The target is a C1q domain-containing protein from Pinctada.

Target sequence: MAIMGNDLVNPSTNHIIIFNHVMTNVGNAYNPYTGTFITPFSGTYFFALALGSPTAAGGHLGIWLQRNGTQVAYLFFDLHSQYWVKRTDTTAIHMKKGDSLYAIILTAAGNHTIAGGLHSNLSGFLIQAD

Starting minibinder sequence: MSFFYPEEMKKKNKEEKKQAIVSLRGMLEVIFDNFVSVAERQIFQGEDNTEKLELQFEVMKMIIKTIKELQ

Backbone model:
């Protein structure tokens, strides 16, 4: 189902971002109830994160990509722009079978929104199996 | 959200492969956007991001190869 109508408006810190539109999910590794990817294969992964945030008045928003609670990527939005802001980051990390990966809000202030739909996505690619 | 295991993707049916190609093109765009940002930091802020840029380029090549194999 499309997630375009489901912006995250003023989510609290420690909120895990759930990417509802699952396109490719080998072994059902992504859990849409927890917003976590649990890898079925040990190996080196490449992750790409993109988040869009609509214009807001005087806020900020910081998102970590975490593996088992360890920060592996970070996006920060200074929401003073009158234009949409899109941020991207990429990271390569080793994951053991059963390791978890998720995007989580760790800092937020003022009005802040994460755009739903195709504006915000997380992708992973197994680049080398163990 | 999309996760790609190239060897597993080859086993999928035609419609699943078509969807994977769309998703892989999306991932390629995100990587390229970040590649440009990382390169700009190296050029203008003196950061040494050579290893990251090289890896991003290799992954982009792997994605292109995977798309061609799924067609």
């Amino acid at each position: 189902m499309a997630i375009m109508g489901n912006d995250l408006v003023n989510p609290s810190t420690n909120h895990i971002i759930i990417f509802n539109h699952v396109m490719t999910n080998v072994g059902n590794a992504y859990n849409p109830y927890t917003g976590t990817f649990i890898t079925p294969f040990s190996g080196t992964y490449f992750f790409a994160l993109a988040l869009g945030s609509p214009t807001a008045a005087g806020g900020h928003l910081g998102i970590w990509l975490q593996r088992n609670g360890t920060q592996v990527a970070y996006l920060f939005f200074d929401l003073h722009s009158q234009y949409w802001v899109k941020r991207t980051d990429t990271t390569a990390i080793h994951m053991k079978k059963g390791d978890s990966l998720y995007a989580i809000i760790l800092t937020a202030a003022g009005n802040h929104t994460i755009a739903g739909g195709l504006h915000s996505n997380l992708s992973g690619f197994l680049i080398q199996a163990d | 959200m999309s996760f790609f295991y190239p060897e597993e993707m080859k086993k999928k049916n035609k419609e699943e492969k078509k969807q994977a190609i769309v998703s892989l093109r999306g991932m390629l765009e995100v990587i390229f956007d970040n590649f440009v940002s990382v390169a700009e930091r190296q050029i203008f802020q003196g950061e040494d991001n050579t290893e990251k840029l090289e890896l991003q380029f290799e992954v982009m090549k792997m994605i292109i190869k995977t798309i061609k194999e799924l067609q």

All structures and changes in binding described here are computed predictions, and no measurement has confirmed them.

Q: What do Y5S, I31T, K52Y and I63S do to the starting binder? Loop residue Tyr5 rests on target residues including Phe41 and Tyr45. Ile31 (helix 2) meets the target's Phe46, while in helix 3, Lys52 forms a salt bridge with its Asp89 and Ile63 covers its Phe125.

A: The variant is predicted to bind far more weakly, so the starting design remains the parent, the best so far. No reliable complex emerges. Lost hydrophobic contact and the missing salt bridge are both plausible causes.

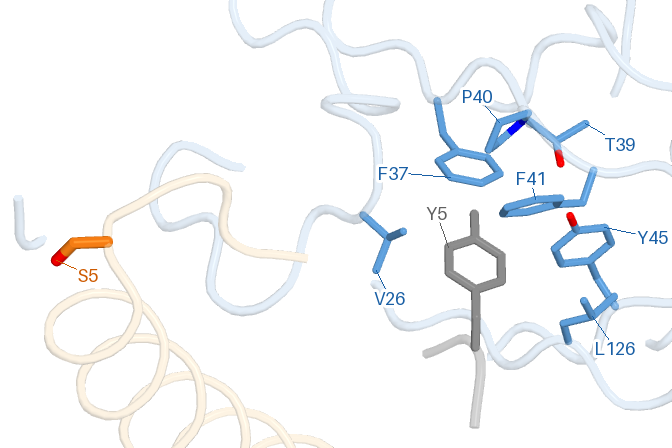
Y5S is laid onto the parent's pose near target Val26, Phe41 and Tyr45, with the old side chain gray, the new one orange and target residues blue. Dashes in these pictures mark polar contacts in a single prediction; only those that persist from model to model count as bonds in the text.

Q: How do Q19L and S23G fare? In binder helix 2, Gln19 lies against the target's Met23, which Ser23 only grazes.

A: Together they are expected to enhance affinity, and this becomes the parent. Leu19 brushes target Met23 and Thr24, Gly23 brushes target Met1, and binder Val22 now leans on target Met23. The helix may settle better here, though neither substitution can be credited alone.

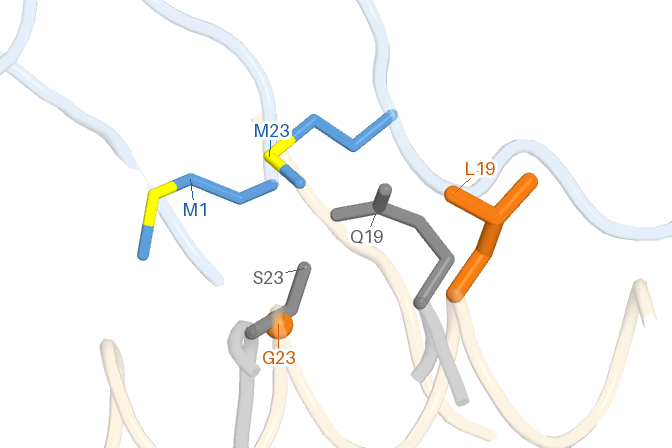
Q19L and S23G are shown with target Met1 and Met23.

Q: What follows from F3N, M27Q, K52Y and I63F? Phe3, in the binder's strand, contacts target Tyr30, Phe37 and Phe47. Met27, in helix 2, spans target Phe46, Ala48 and Phe125. Lys52 pairs with target Asp89, and Ile63 meets target Phe125.

A: This round is far inferior by the score, and the model cannot place the binder with confidence. Polar amides probably suit these hydrophobic surfaces poorly, but the salt bridge is also removed.

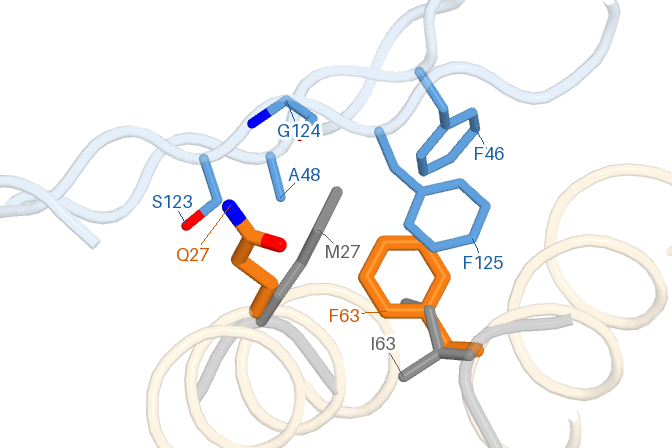
M27Q and I63F are laid onto the parent's pose near target Phe46, Ala48 and Phe125.

Q: What does K52N do alone? The binder's Lys52 reaches from helix 3 to Asp89 on a target strand.

A: It is expected to reduce affinity sharply, and no dependable pose remains. Asparagine is shorter and uncharged, so losing the salt bridge is the likely reason. The same loss may have contributed to both K52Y results.

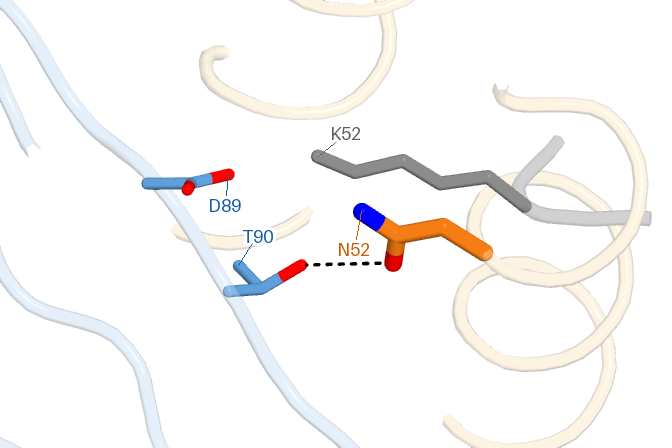
K52N is shown beside target Asp89 and Thr90.

Q: What about Y5N with M62F? The binder's Tyr5 lies among target Val26, Phe37, Pro40, Phe41, Tyr45 and Leu126, and Met62 in helix 3 touches target Phe125 and Ile127.

A: Much weaker binding is predicted, with the binder's placement uncertain. A rigid ring may fit poorly where flexible methionine sat, but its effect cannot be separated from that of Y5N.

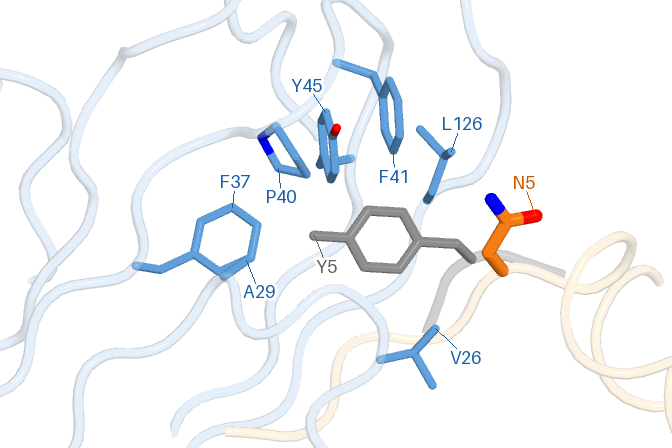
Y5N is shown near target Val26, Phe41 and Tyr45.

Q: How does the binder respond to F4M, E8Y, M9F and D33E? Its strand residue Phe4 contacts target Thr24 and Phe125. In helix 1, Glu8 touches target Phe41 and Met9 touches target Thr24. Asp33, in helix 2, hydrogen-bonds to target Thr88.

A: By the score, the variant is greatly inferior, and it yields no trustworthy complex. Losing the strand's ring, crowding helix 1 or lengthening the acid could each be responsible.

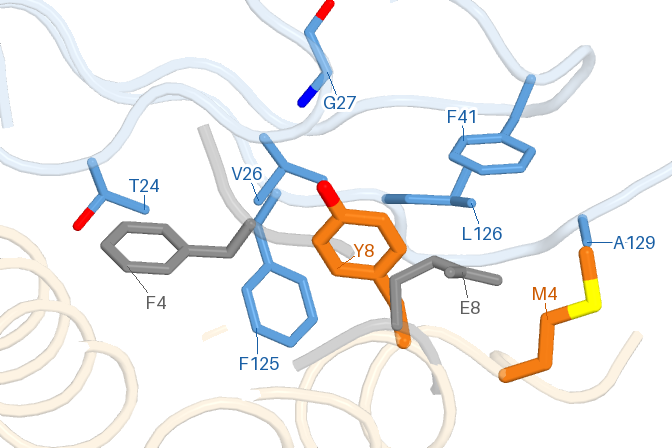
F4M and E8Y are laid onto the parent's pose near target Thr24, Phe41 and Phe125.

Q: What is the effect of S2I? The binder's Ser2 pairs its backbone with target Leu122 and Gly124, while its hydroxyl bonds to the backbone of target Met1.

A: The binder is predicted to bind more weakly, so the parent stays. Ile2 keeps the strand pairing and touches target Met1, Thr24 and Ser123. The added packing apparently does not repay the lost hydrogen bond.

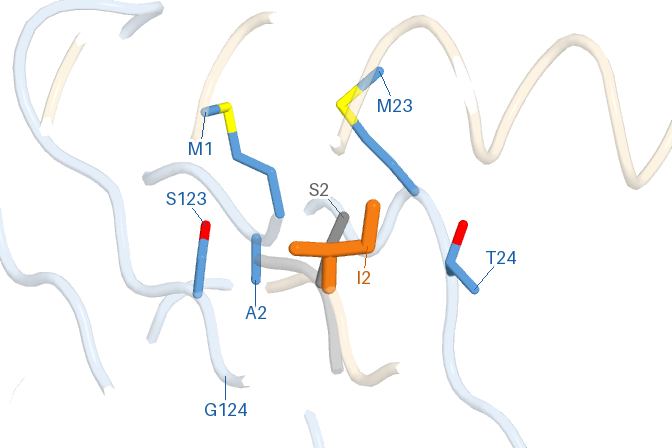
S2I is shown among target Met1, Thr24 and Ser123.

Q: What comes of N34L? In binder helix 2, Asn34 lies along target Thr88, Asp89 and Thr90 and hydrogen-bonds to the backbone of Thr88.

A: A large reduction in affinity is expected, and the pose becomes unreliable. Leucine is similar in size but has no amide, suggesting that this polar stretch of target strand needs a hydrogen-bonding partner.

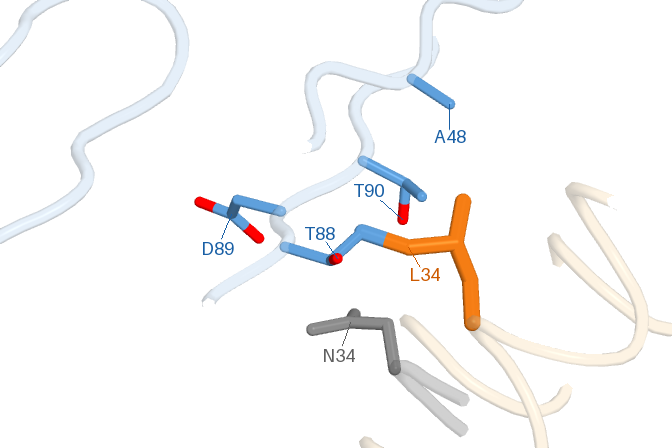
N34L is shown with target Thr88, Asp89 and Thr90.

Q: How do M1L, F4Y, L24K and N34S perform? The binder's Met1 nestles against target Phe19, Tyr30 and Leu122. Phe4 and helix 2's Leu24 both contact target Phe125, and Asn34 bonds to target Thr88.

A: They are predicted to make the binder bind much more weakly, with no convincing arrangement of the two chains. Serine may be too short to replace Asn34, and lysine brings charge to a hydrophobic contact, but neither effect is isolated.

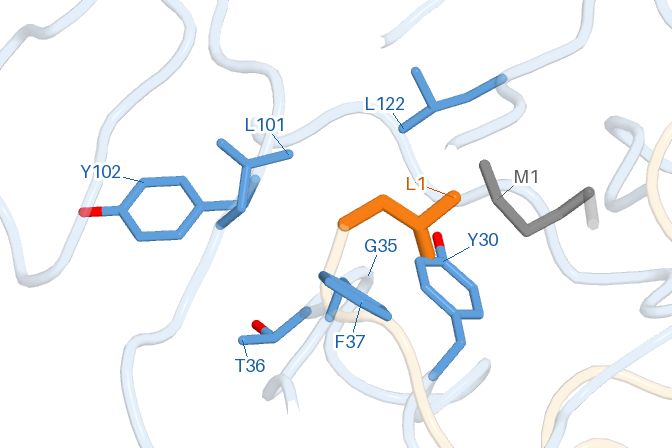
M1L is laid onto the parent's pose near target Tyr30, Phe37 and Leu122.

Q: What happens with P6K? Pro6, in binder helix 1, sits against the target's Phe125.

A: This substitution is far inferior by the score and leaves the binding mode unresolved. Proline probably both shapes the turn from strand into helix and gives the aromatic ring a compact nonpolar partner, jobs poorly suited to lysine.

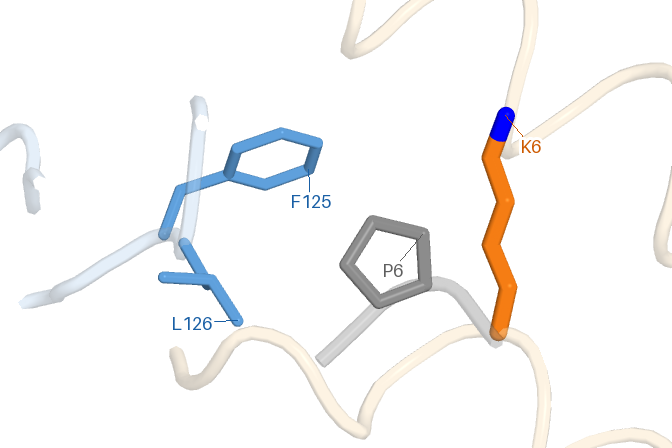
P6K is shown beside target Phe125 and Leu126.

Q: What does E58K do? Glu58, in binder helix 3, has no lasting contact with the target.

A: The variant is predicted to bind more tightly and becomes the parent. Lys58 makes no lasting contact either, so the contacts do not explain the gain. Longer-range electrostatics or effects within the binder are possibilities.

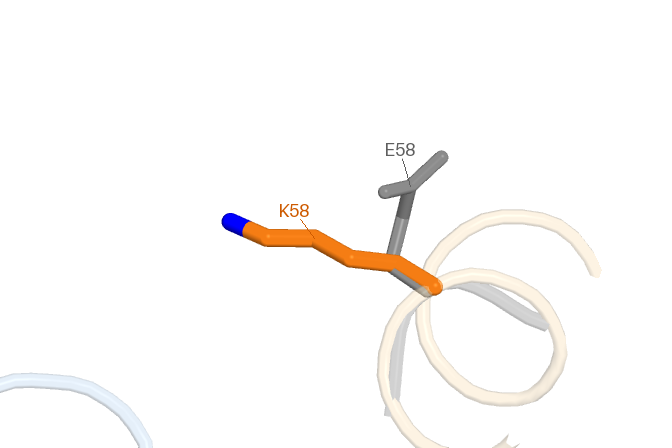
E58K is shown with no target residue close enough to draw.

Q: How does K12G fare? Lys12, in a binder loop, just skims the target's Val26.

A: Predicted affinity is essentially unchanged, and the parent is retained. Gly12 makes no regular contact, and the binder's Phe3 and Phe4 lose their links to target Thr24. These contacts seem to contribute little here.

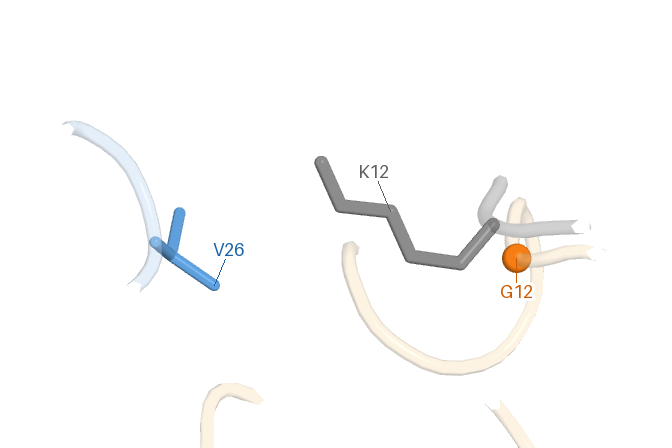
K12G is shown near target Val26.

Q: What results from M1Y, F3W, F4M and D33F? The binder's Met1 and Phe3 fit against target residues including Tyr30, Phe37 and Leu122. Phe4 meets target Thr24 and Phe125, and Asp33 touches target Thr88.

A: These are expected to reduce affinity greatly. Tyr1 lacks the backbone bonds to target His21 and Met23, and binder Ser2 loses its bond to target Leu122. Trp3 and Met4 retain some packing, while Phe33 hardly reaches target Thr88. Larger rings may disturb the strand's fit, though no single cause is established.

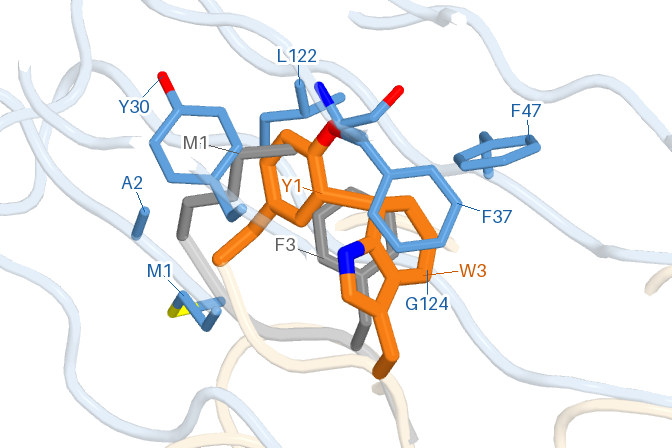
M1Y and F3W are shown among target Tyr30, Phe37, Phe47 and Leu122.

Q: What about Q56E with V59A? In binder helix 3, Gln56 hydrogen-bonds to target Thr90, and Val59 contacts target Phe46 and Ile127.

A: The pair is predicted to bind far more weakly. Glu56 keeps the hydrogen bond, but Ala59 no longer reaches target Ile127, and binder Leu55 leaves target Phe46. Thinner packing, or a new negative charge near target Asp89, could account for this.

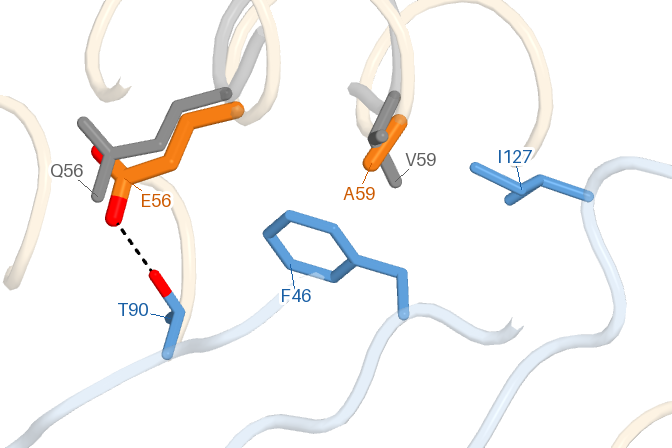
Q56E and V59A are shown with target Phe46, Thr90 and Ile127.

Q: How do Y5D, M9L, F32A and S37E perform? The binder's Tyr5 covers a broad target patch including Val26, Phe41 and Tyr45, and Met9 grazes target Val26. Phe32 and Ser37, in helix 2, make no persistent target contact.

A: The combination is superior by the score and becomes the parent. Asp5 contacts only target Val26, Leu9 now rests there too, Ala32 stays clear, and Glu37 brushes target Thr88. Binder Met1 gains target Phe47 and Ser123 and trades its backbone bonds to His21 and Met23 for one to Phe19. This repacking may help, but no substitution can claim the gain. Although earlier Tyr5 variants fared badly, its ring is evidently dispensable in this setting.

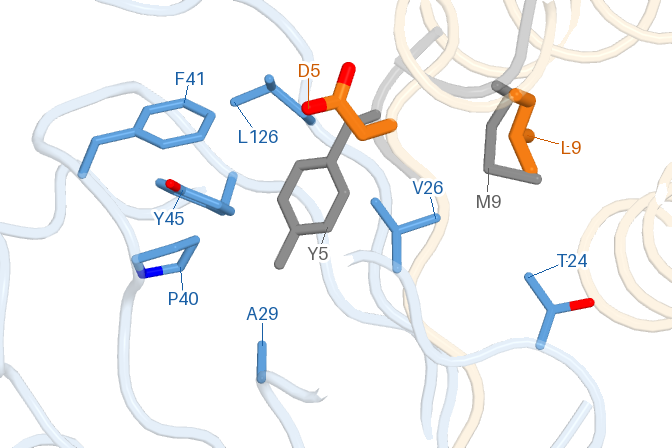
Y5D and M9L are shown near target Val26, Phe41 and Tyr45.

Q: What do S2I and Q56L do together? The binder's Ser2 hydrogen-bonds to the backbone of target Met1 and Ala2, and Gln56 bonds to target Thr90.

A: They are expected to reduce affinity, so the parent stands. Ile2 touches target Thr24 and Leu56 touches target Phe46 and Thr90, but both side chains give up hydrogen bonds. Binder Phe3 also loses its backbone bonds to target Thr24 and Val26. The result fits S2I alone, leaving the effect of Q56L unclear.

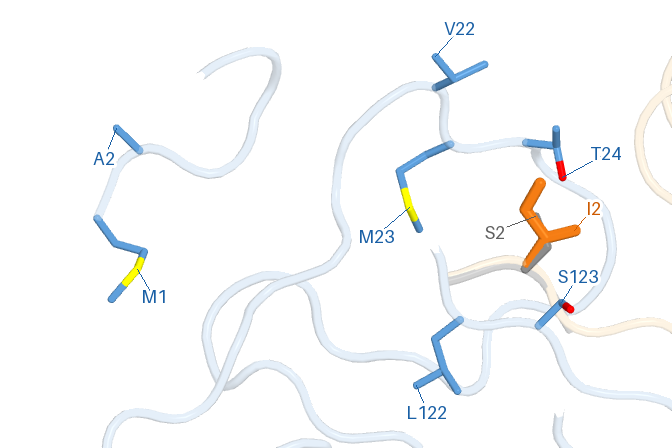
S2I is shown near target Met1, Ala2 and Thr24.

Q: What follows from L19M, L24Y, I31T and E37M? Along binder helix 2, the original residues touch target Met23, Phe125, Phe46 and, lightly, Thr88, respectively.

A: The variant is far inferior by the score. Met19, Thr31 and Met37 keep their partners, but Tyr24 leaves target Phe125 and only skims target Val26. The binder shifts, and its Met1 loses target Tyr30 and Phe37. Bulk at position 24 may drive the movement, though the other substitutions could contribute.

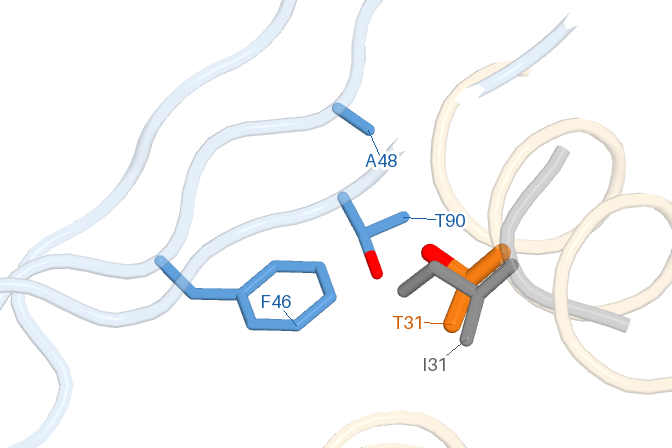
I31T is shown beside target Phe46, Ala48 and Thr90.

The best design overall carries Y5D, M9L, Q19L, S23G, F32A, S37E and E58K. It is predicted to bind far more tightly than the starting binder, with a confidently modelled interface.

Final sequence: MSFFDPEELKKKNKEEKKLAIVGLRGMLEVIADNFVEVAERQIFQGEDNTEKLELQFKVMKMIIKTIKELQ

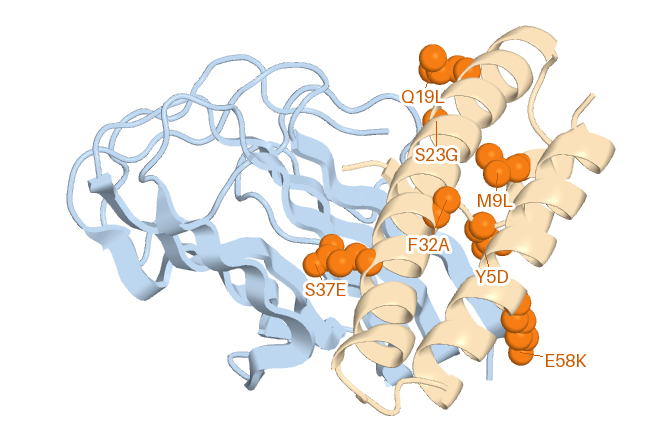
The final complex shows the target in pale blue, the binder in pale orange and side chains that differ from the start as orange spheres.

The predictions favor a binder whose residues 2 to 4 pair as a strand with the target's Leu122, Gly124 and Leu126. A small hydrogen-bonding serine suits binder position 2, with Met1 and Phe3 filling the aromatic surface around target Phe37. Target Phe46, Phe125 and Ile127 are covered by nonpolar binder side chains: Phe4, Pro6, Leu24, Met27, Ile31, Val59, Met62 and Ile63. Of these, only Pro6 was tested alone. Along target Thr88 to Thr90, the predictions favor polar partners, most clearly the binder's Asn34 amide and Lys52 positive charge, accompanied by Asp33 and Gln56.

They disfavor trading the polar interactions at binder positions 2 and 34 for hydrophobic bulk, removing the salt bridge, or putting lysine at position 6. Combinations that enlarge or add polarity to the nonpolar contacts around target Phe46 and Phe125 also fare poorly. Predicted gains come from the rim of the interface and beyond it, with the central side chains left intact.